The target is a CdiI immunity protein domain-containing protein from Dyella.

Target sequence: MGRLDQFFGGYFHQDWSEDDSSWQAVVWRYRADGMGAEAGLVAEEIVQLINRNPDDDSLAAKLNQLGCFYWPGAKDLYRAWLFEVADALR

Starting binder sequence: SRRERGVRIYVNVNEDGVFIFARIPGRKRPLIFYGPPGGGPVDVERLTPEEYELVREALLEALEVFRGELSPEDYEAFRRVAYAVIEALRRAL

Folding the sequences together gives this model.
Amino acid sequence: MGRLDQFFGGYFHQDWSEDDSSWQAVVWRYRADGMGAEAGLVAEEIVQLINRNPDDDSLAAKLNQLGCFYWPGAKDLYRAWLFEVADALR
Amino acid sequence: SRRERGVRIYVNVNEDGVFIFARIPGRKRPLIFYGPPGGGPVDVERLTPEEYELVREALLEALEVFRGELSPEDYEAFRRVAYAVIEALRRAL
């Protein structure tokens, strides 16, 4: 039912960098906002997203569809970033 | 840059529907409104009358802003859901 849409669209929205100084701060605030119970489930869905999208272009396209405005500097950097996000959520 | 604003609206439209995020001053979490593909009722929580007016005004403003940022098809989907949200919030008062 859109768990990743809520996470990425809700917290990595168009103005995410005006709300938080780093992506680590975004994840911390997500958990602090009482979403801690969801965090583990979000992390599992992120790992599934990575596994289902082995090519960098398809992974970037899925993040765009999910409303993610975080940009790691290159498409081939999304995969490593997502693993870090999943680890930070756990 | 930006000082305090009223309700901030963010929109994402994809094959699973319309997701509208409303960040209300004073609330920690965003309100999340979801409209499924093809239409249908939206579920909302009850807002105070003050919050309702702020959210309604922000949604109407977002309809102006997002006209240039969304495809015509996505914009129409957003518009339909935005009005449904306003009505659902009004009824919940």

Every structure and binding outcome here comes from computation, and none has been measured.

Against the starting design, which is the first template, P30V likely loses on binding. The binder's loop residue Pro30 rests against target Tyr11, whereas valine only grazes Gly10, Tyr11 and Arg29 of the target. A few contacts appear elsewhere, but binder Arg23 loses its hydrogen bond to the target's Gly10 backbone. Proline's rigid ring may keep this region in register.

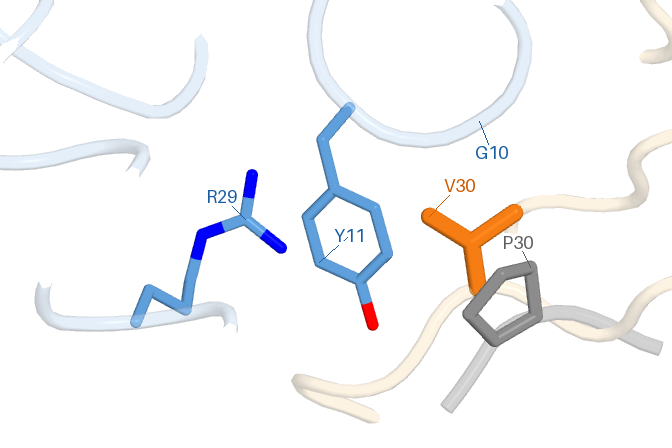
P30V beside target Gly10, Tyr11 and Arg29, with the old side chain gray, the new one orange and target residues blue. These views use one predicted model apiece and draw its polar contacts as dashes; the description keeps to bonds found in a majority of the models.

The swap N12Y seems, in the model, to hurt binding badly. Asn12, on the binder's first strand, hydrogen-bonds to the backbone of target Gln65 and lies against Gly67. The tyrosine variant cannot be placed reliably on the target, perhaps because a ring is too bulky so near the target's main chain.

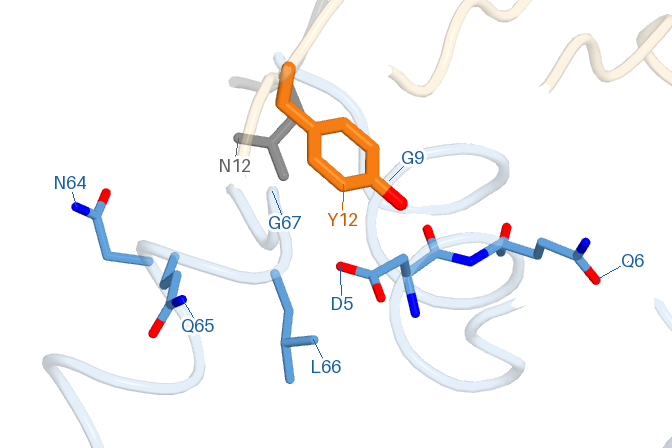
N12Y with target Asp5, Gln6, Gly9 and Asn64 through Gly67.

F21M is predicted to weaken the interaction greatly. Phe21, on the binder's second strand, covers Gln6, Gly9 and Gly10 of a target helix. Glycines leave a bare patch that suits a flat ring. Methionine is hydrophobic but flexible and probably covers it poorly, and the variant's position on the target becomes uncertain.

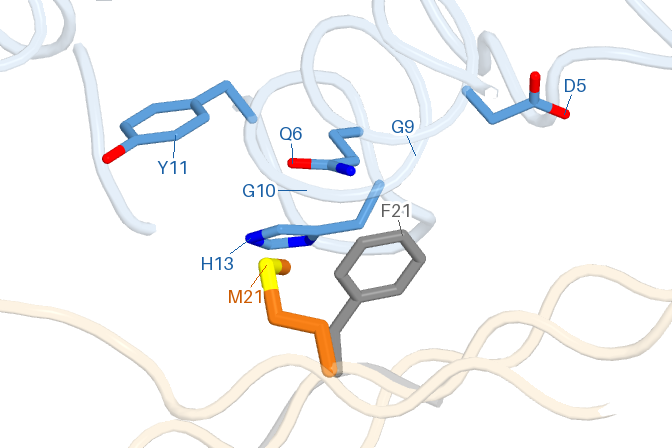
F21M, overlaid on the template's pose, with target Gln6, Gly9, Gly10 and neighbors.

In silico, F66Y should raise affinity for the target. Phe66, in the binder's first helix, makes only glancing contact with target Gln14. Tyrosine keeps the ring and adds a hydroxyl, and the residue now hydrogen-bonds to that glutamine, which plausibly explains the gain. This variant becomes the template.

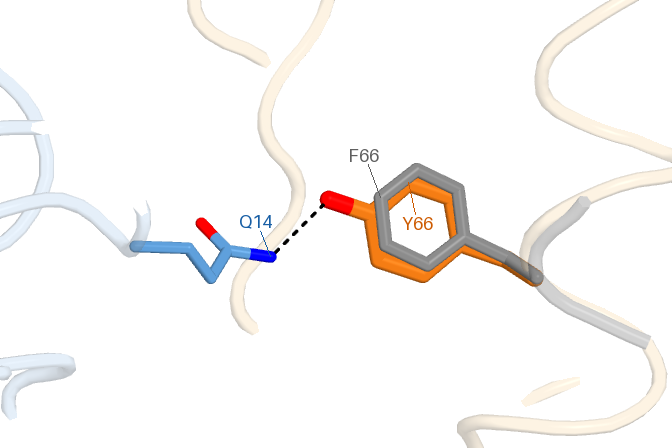
F66Y with target Gln14.

Here R8Y sharply lowers predicted binding. Arg8, on the binder's first strand, forms a salt bridge with target Asp19. Tyrosine has no positive charge to offer the carboxylate and finds no lasting partner. Binder Lys28 also loses its contact with target Asp33.

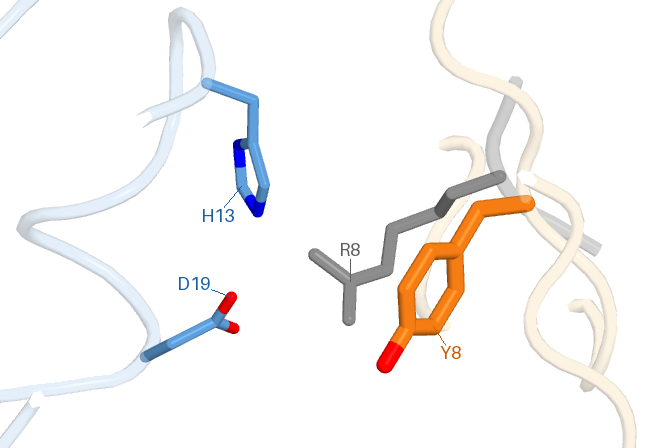
R8Y with target His13 and Asp19.

If the binder is given F21Y, it will likely bind much worse. The ring still covers target Gly9 and Gly10 and gains a hydrogen bond to the Asp5 backbone, but it gives up Gln6, and binder Asn14 loses its own bond to Asp5. Accommodating the hydroxyl may disturb the surrounding fit, so an added hydrogen bond is not always a net gain.

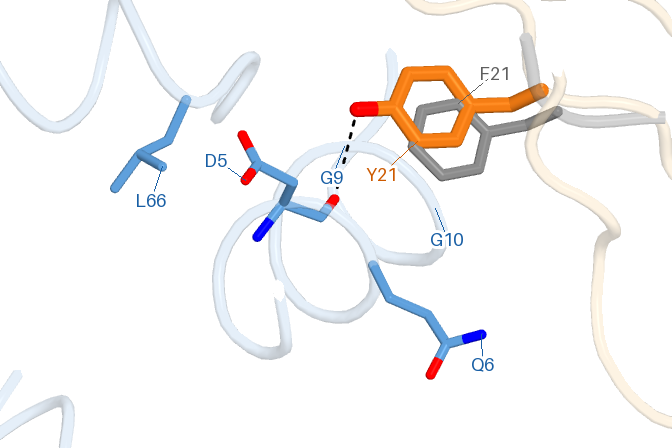
F21Y with target Asp5, Gln6, Gly9, Gly10 and Leu66.

Against the template, D16S likely ties on binding. The binder's loop residue Asp16 sits close to target Asp5, one negative charge beside another. Serine removes that pairing but hardly reaches Asp5, so relieving the repulsion appears insufficient by itself. The template keeps Asp16.

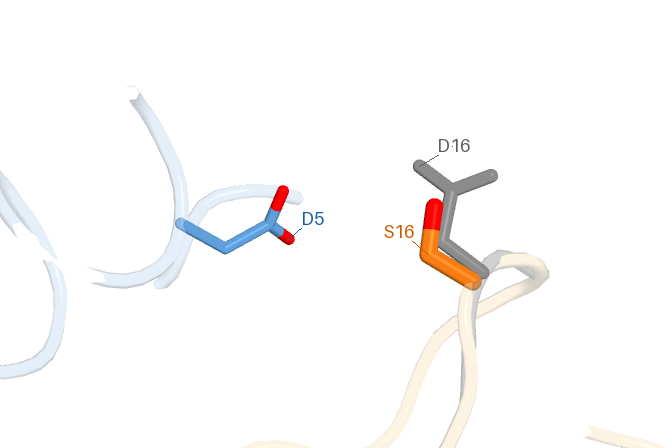
D16S with target Asp5.

N12Q seems to cost a great deal of predicted binding. Like the binder's Asn12, glutamine hydrogen-bonds to the target's Gln65 backbone, and it also bonds to the Asn64 backbone and leans on Gln65, Leu66 and Gly67. These richer contacts do not explain the loss. The longer side chain may shift the binder, since its Lys28 loses touch with target Asp33.

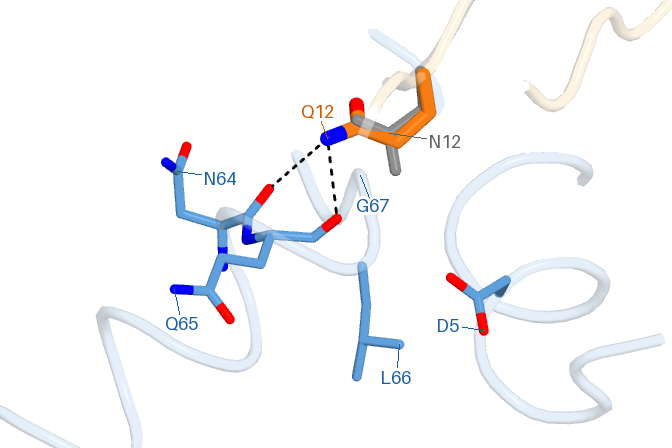
N12Q with target Asp5 and Asn64 through Gly67.

With Y10L, the modelled interaction weakens severely. Tyr10, on the binder's first strand, lies along the target loop of His13, Gln14 and Asp15 and hydrogen-bonds to Asp15. Leucine has neither the broad ring nor the hydroxyl, and no dependable complex emerges. This swap cannot tell us which feature matters more.

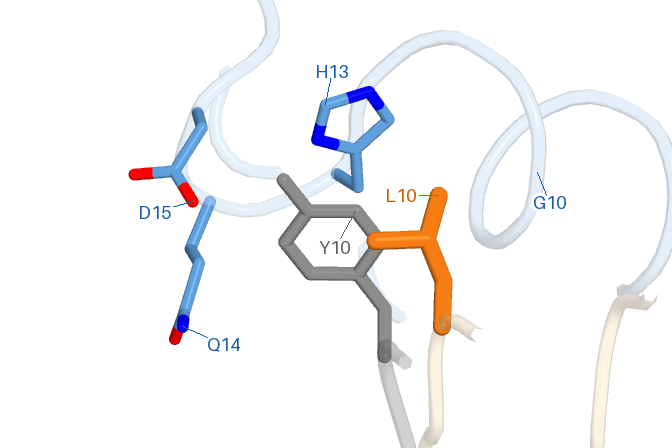
Y10L with target Gly10, His13, Gln14 and Asp15.

In silico, N12F should lower affinity steeply. Phenylalanine cannot make the side-chain hydrogen bond that binder Asn12 offers the target's Gln65 backbone, and the model settles on no convincing arrangement. Tyrosine, glutamine and phenylalanine are all larger than asparagine, which suggests that space here is tight.

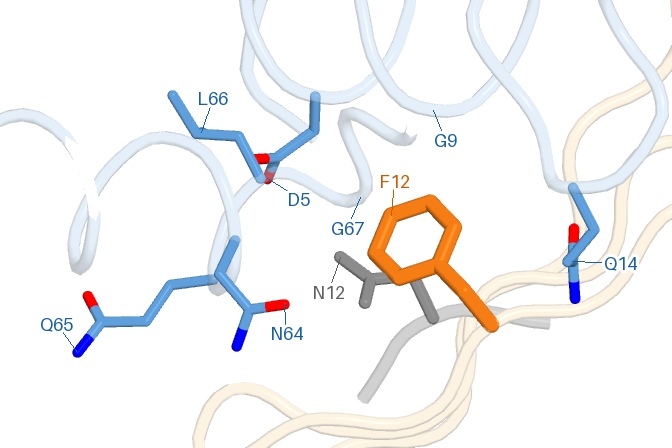
N12F with target Asn64 through Gly67 and nearby residues.

Here F21Q lowers computed binding by a wide margin. A flexible polar side chain replaces the binder's ring over target Gln6, Gly9 and Gly10, and the docking becomes unreliable. An amide is probably a poor substitute for a flat, nonpolar face.

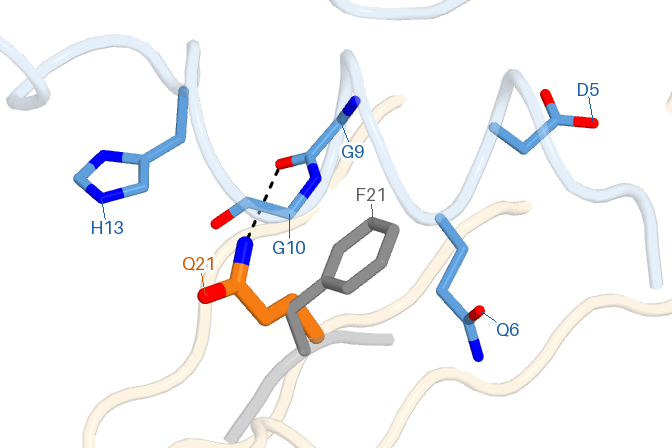
F21Q with target Asp5, Gln6, Gly9, Gly10 and His13.

Given P30G, the binder will likely hold the target far less well. Glycine keeps none of proline's contact with target Tyr11, and binder Arg23 again loses its bond to the target's Gly10 backbone. The drop exceeds that for valine, consistent with a loop that needs both some bulk and a restrained backbone.

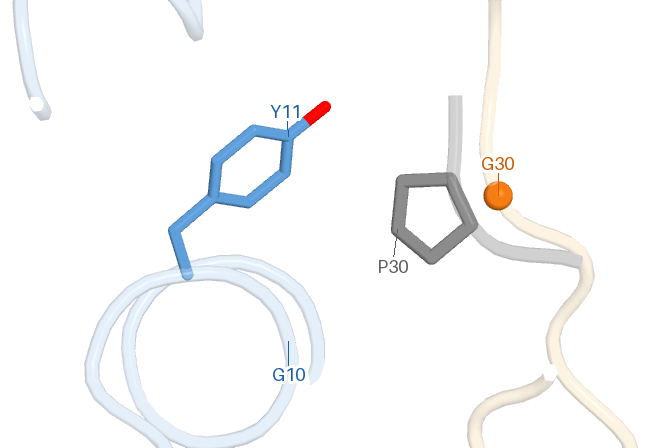
P30G with target Gly10 and Tyr11.

Against the template, D16H likely wins on binding. Where binder Asp16 sets a like charge beside target Asp5, histidine hydrogen-bonds to that residue and rests against it. Since serine also removes the charge yet only ties, the benefit probably comes from these new contacts. His16 joins Tyr66 in the template.

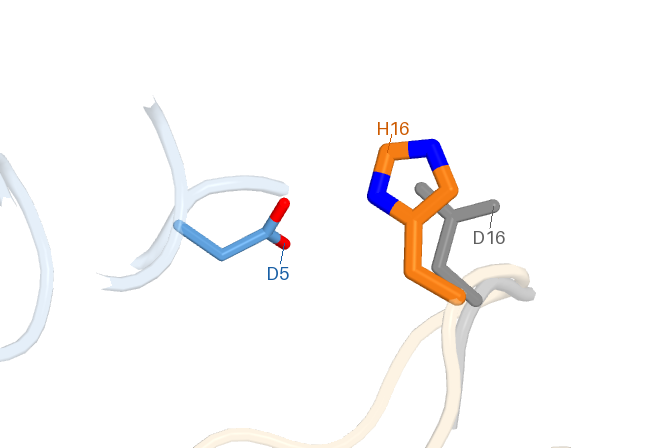
D16H with target Asp5.

R29Q seems to matter little for predicted binding. The binder's loop residue Arg29 hydrogen-bonds to the backbone of target Asp33 and contacts both Asp33 and Met35. Glutamine lets go of Met35 but preserves the Asp33 contacts, so the charge appears dispensable. The swap is not carried forward.

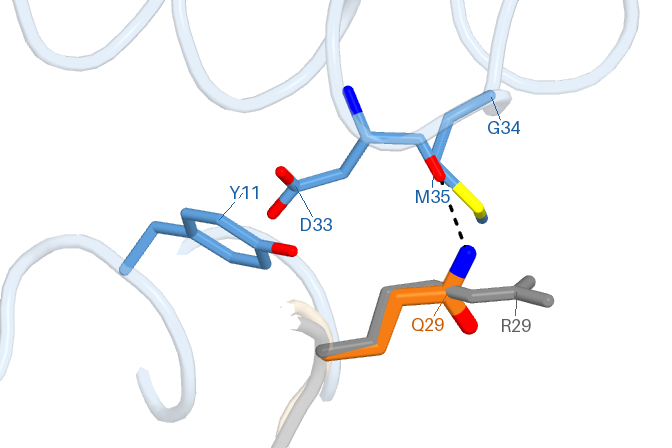
Binder swap R29Q with target Tyr11, Asp33, Gly34 and Met35.

R2E leaves the modelled interaction essentially alone. Arg2, in a loop at the binder's N-terminus, forms a salt bridge with target Glu18, while glutamate makes no persistent contact. A mobile chain end can perhaps move away at little cost, which would make this bridge less valuable than that of binder Arg8. The template is unchanged.

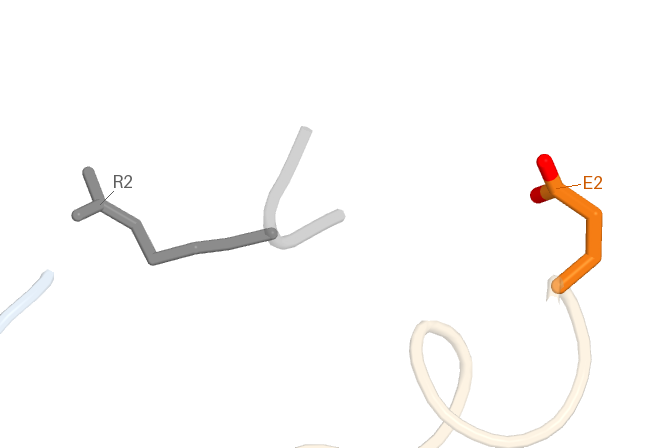
R2E, with the old binder overlaid on the new pose and no target residue near enough to draw.

In silico, R23E should reduce affinity drastically. Arg23, on the binder's second strand, hydrogen-bonds to the backbone of target Gly10 despite lying near the target's positive Arg29. Glutamate might seem a better neighbor for that charge, but it cannot donate a hydrogen bond to a backbone carbonyl, and the variant has no trustworthy placement. The bond probably outweighs the repulsion.

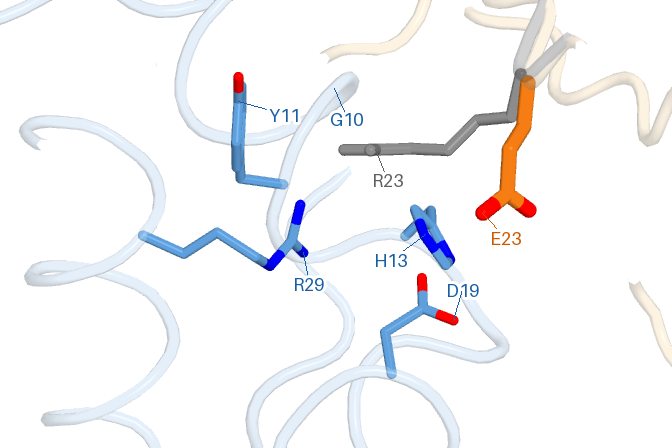
R23E, overlaid on the template's pose, with target Gly10, Tyr11, His13, Asp19 and Arg29.

Here E15L greatly lowers predicted binding. The binder's loop residue Glu15 only brushes target Lys62 and Gln65, yet with leucine the complex is no longer well defined. Such light contacts do not account for the result. Glutamate may supply a longer-range attraction to the lysine or support the loop's shape.

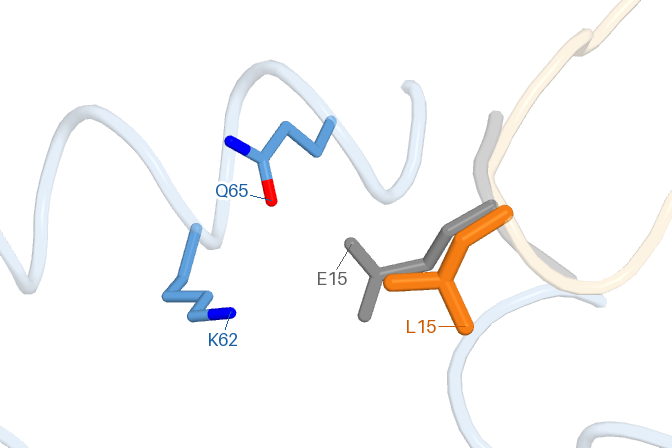
E15L, overlaid on the template's pose, with target Lys62 and Gln65.

If F21Q is made again, now with His16 in the template, the binder will likely bind far worse. The ring over target Gln6, Gly9 and Gly10 is gone, and the binder's position is once more uncertain. The added contact with target Asp5 does not appear to compensate.

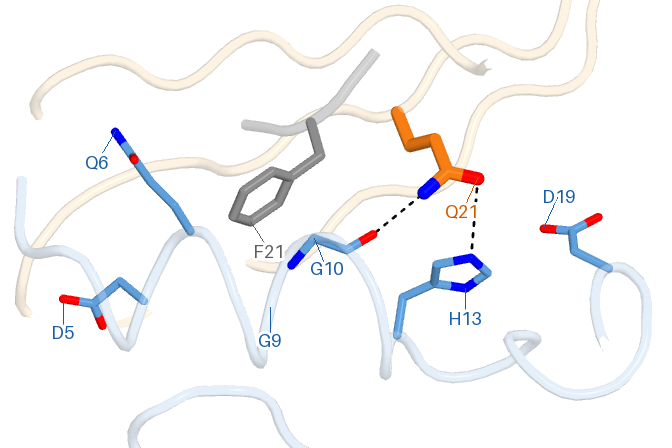
F21Q with target Asp5, Gln6, Gly9, Gly10, His13 and Asp19.

Against the template, R8N likely loses on binding. Short, neutral asparagine gives up the salt bridge to target Asp19 and holds no other contact. Binder Arg2 gains a bridge to target Asp15, while binder Tyr34 loses target Met1. As with tyrosine at position 8, the missing link to Asp19 is a plausible cause.

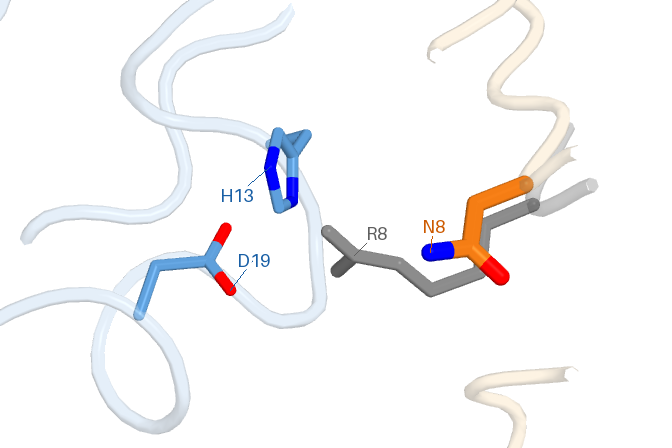
R8N with target His13 and Asp19.

The best design overall is therefore F66Y+D16H. Its interface is modelled with confidence, and it is predicted to bind far better than the starting design.

Final binder sequence: SRRERGVRIYVNVNEHGVFIFARIPGRKRPLIFYGPPGGGPVDVERLTPEEYELVREALLEALEVYRGELSPEDYEAFRRVAYAVIEALRRAL

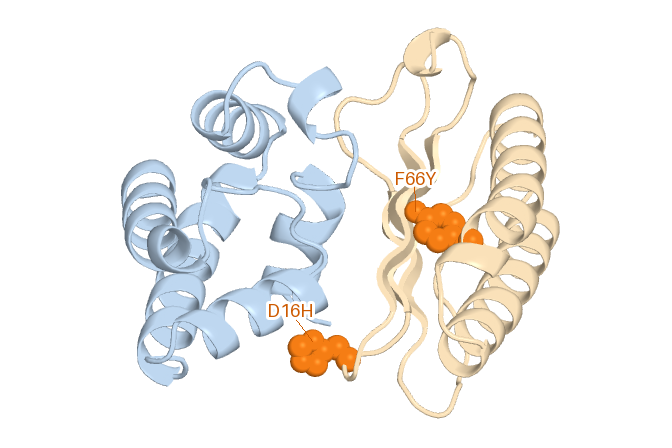
The final complex, with the target pale blue, the binder pale orange and the side chains that differ from the start as orange spheres.

For this target, the predictions favor a closely fitted core on the binder's strands. Phe21 supplies a flat, nonpolar ring over the target's Gly9 and Gly10, and Tyr10 a ring and hydroxyl for the loop from His13 to Asp15. Asn12 offers a short polar group to the target's Gln65 backbone, Arg8 a long positive side chain to Asp19, and Arg23 a hydrogen-bond donor to the Gly10 backbone. In the binder's loops, rigid Pro30 against target Tyr11 and acidic Glu15 are worth keeping.

The predicted gains come from side chains that reach polar target groups and hydrogen-bond to them: binder Tyr66 to Gln14, and binder His16 to Asp5. Binder positions 2 and 29 tolerate the swaps tried. The predictions argue against enlarging position 12, replacing or hydroxylating the ring at 21, removing the positive charge at 8, or trading away the backbone bond at 23 for a better charge match.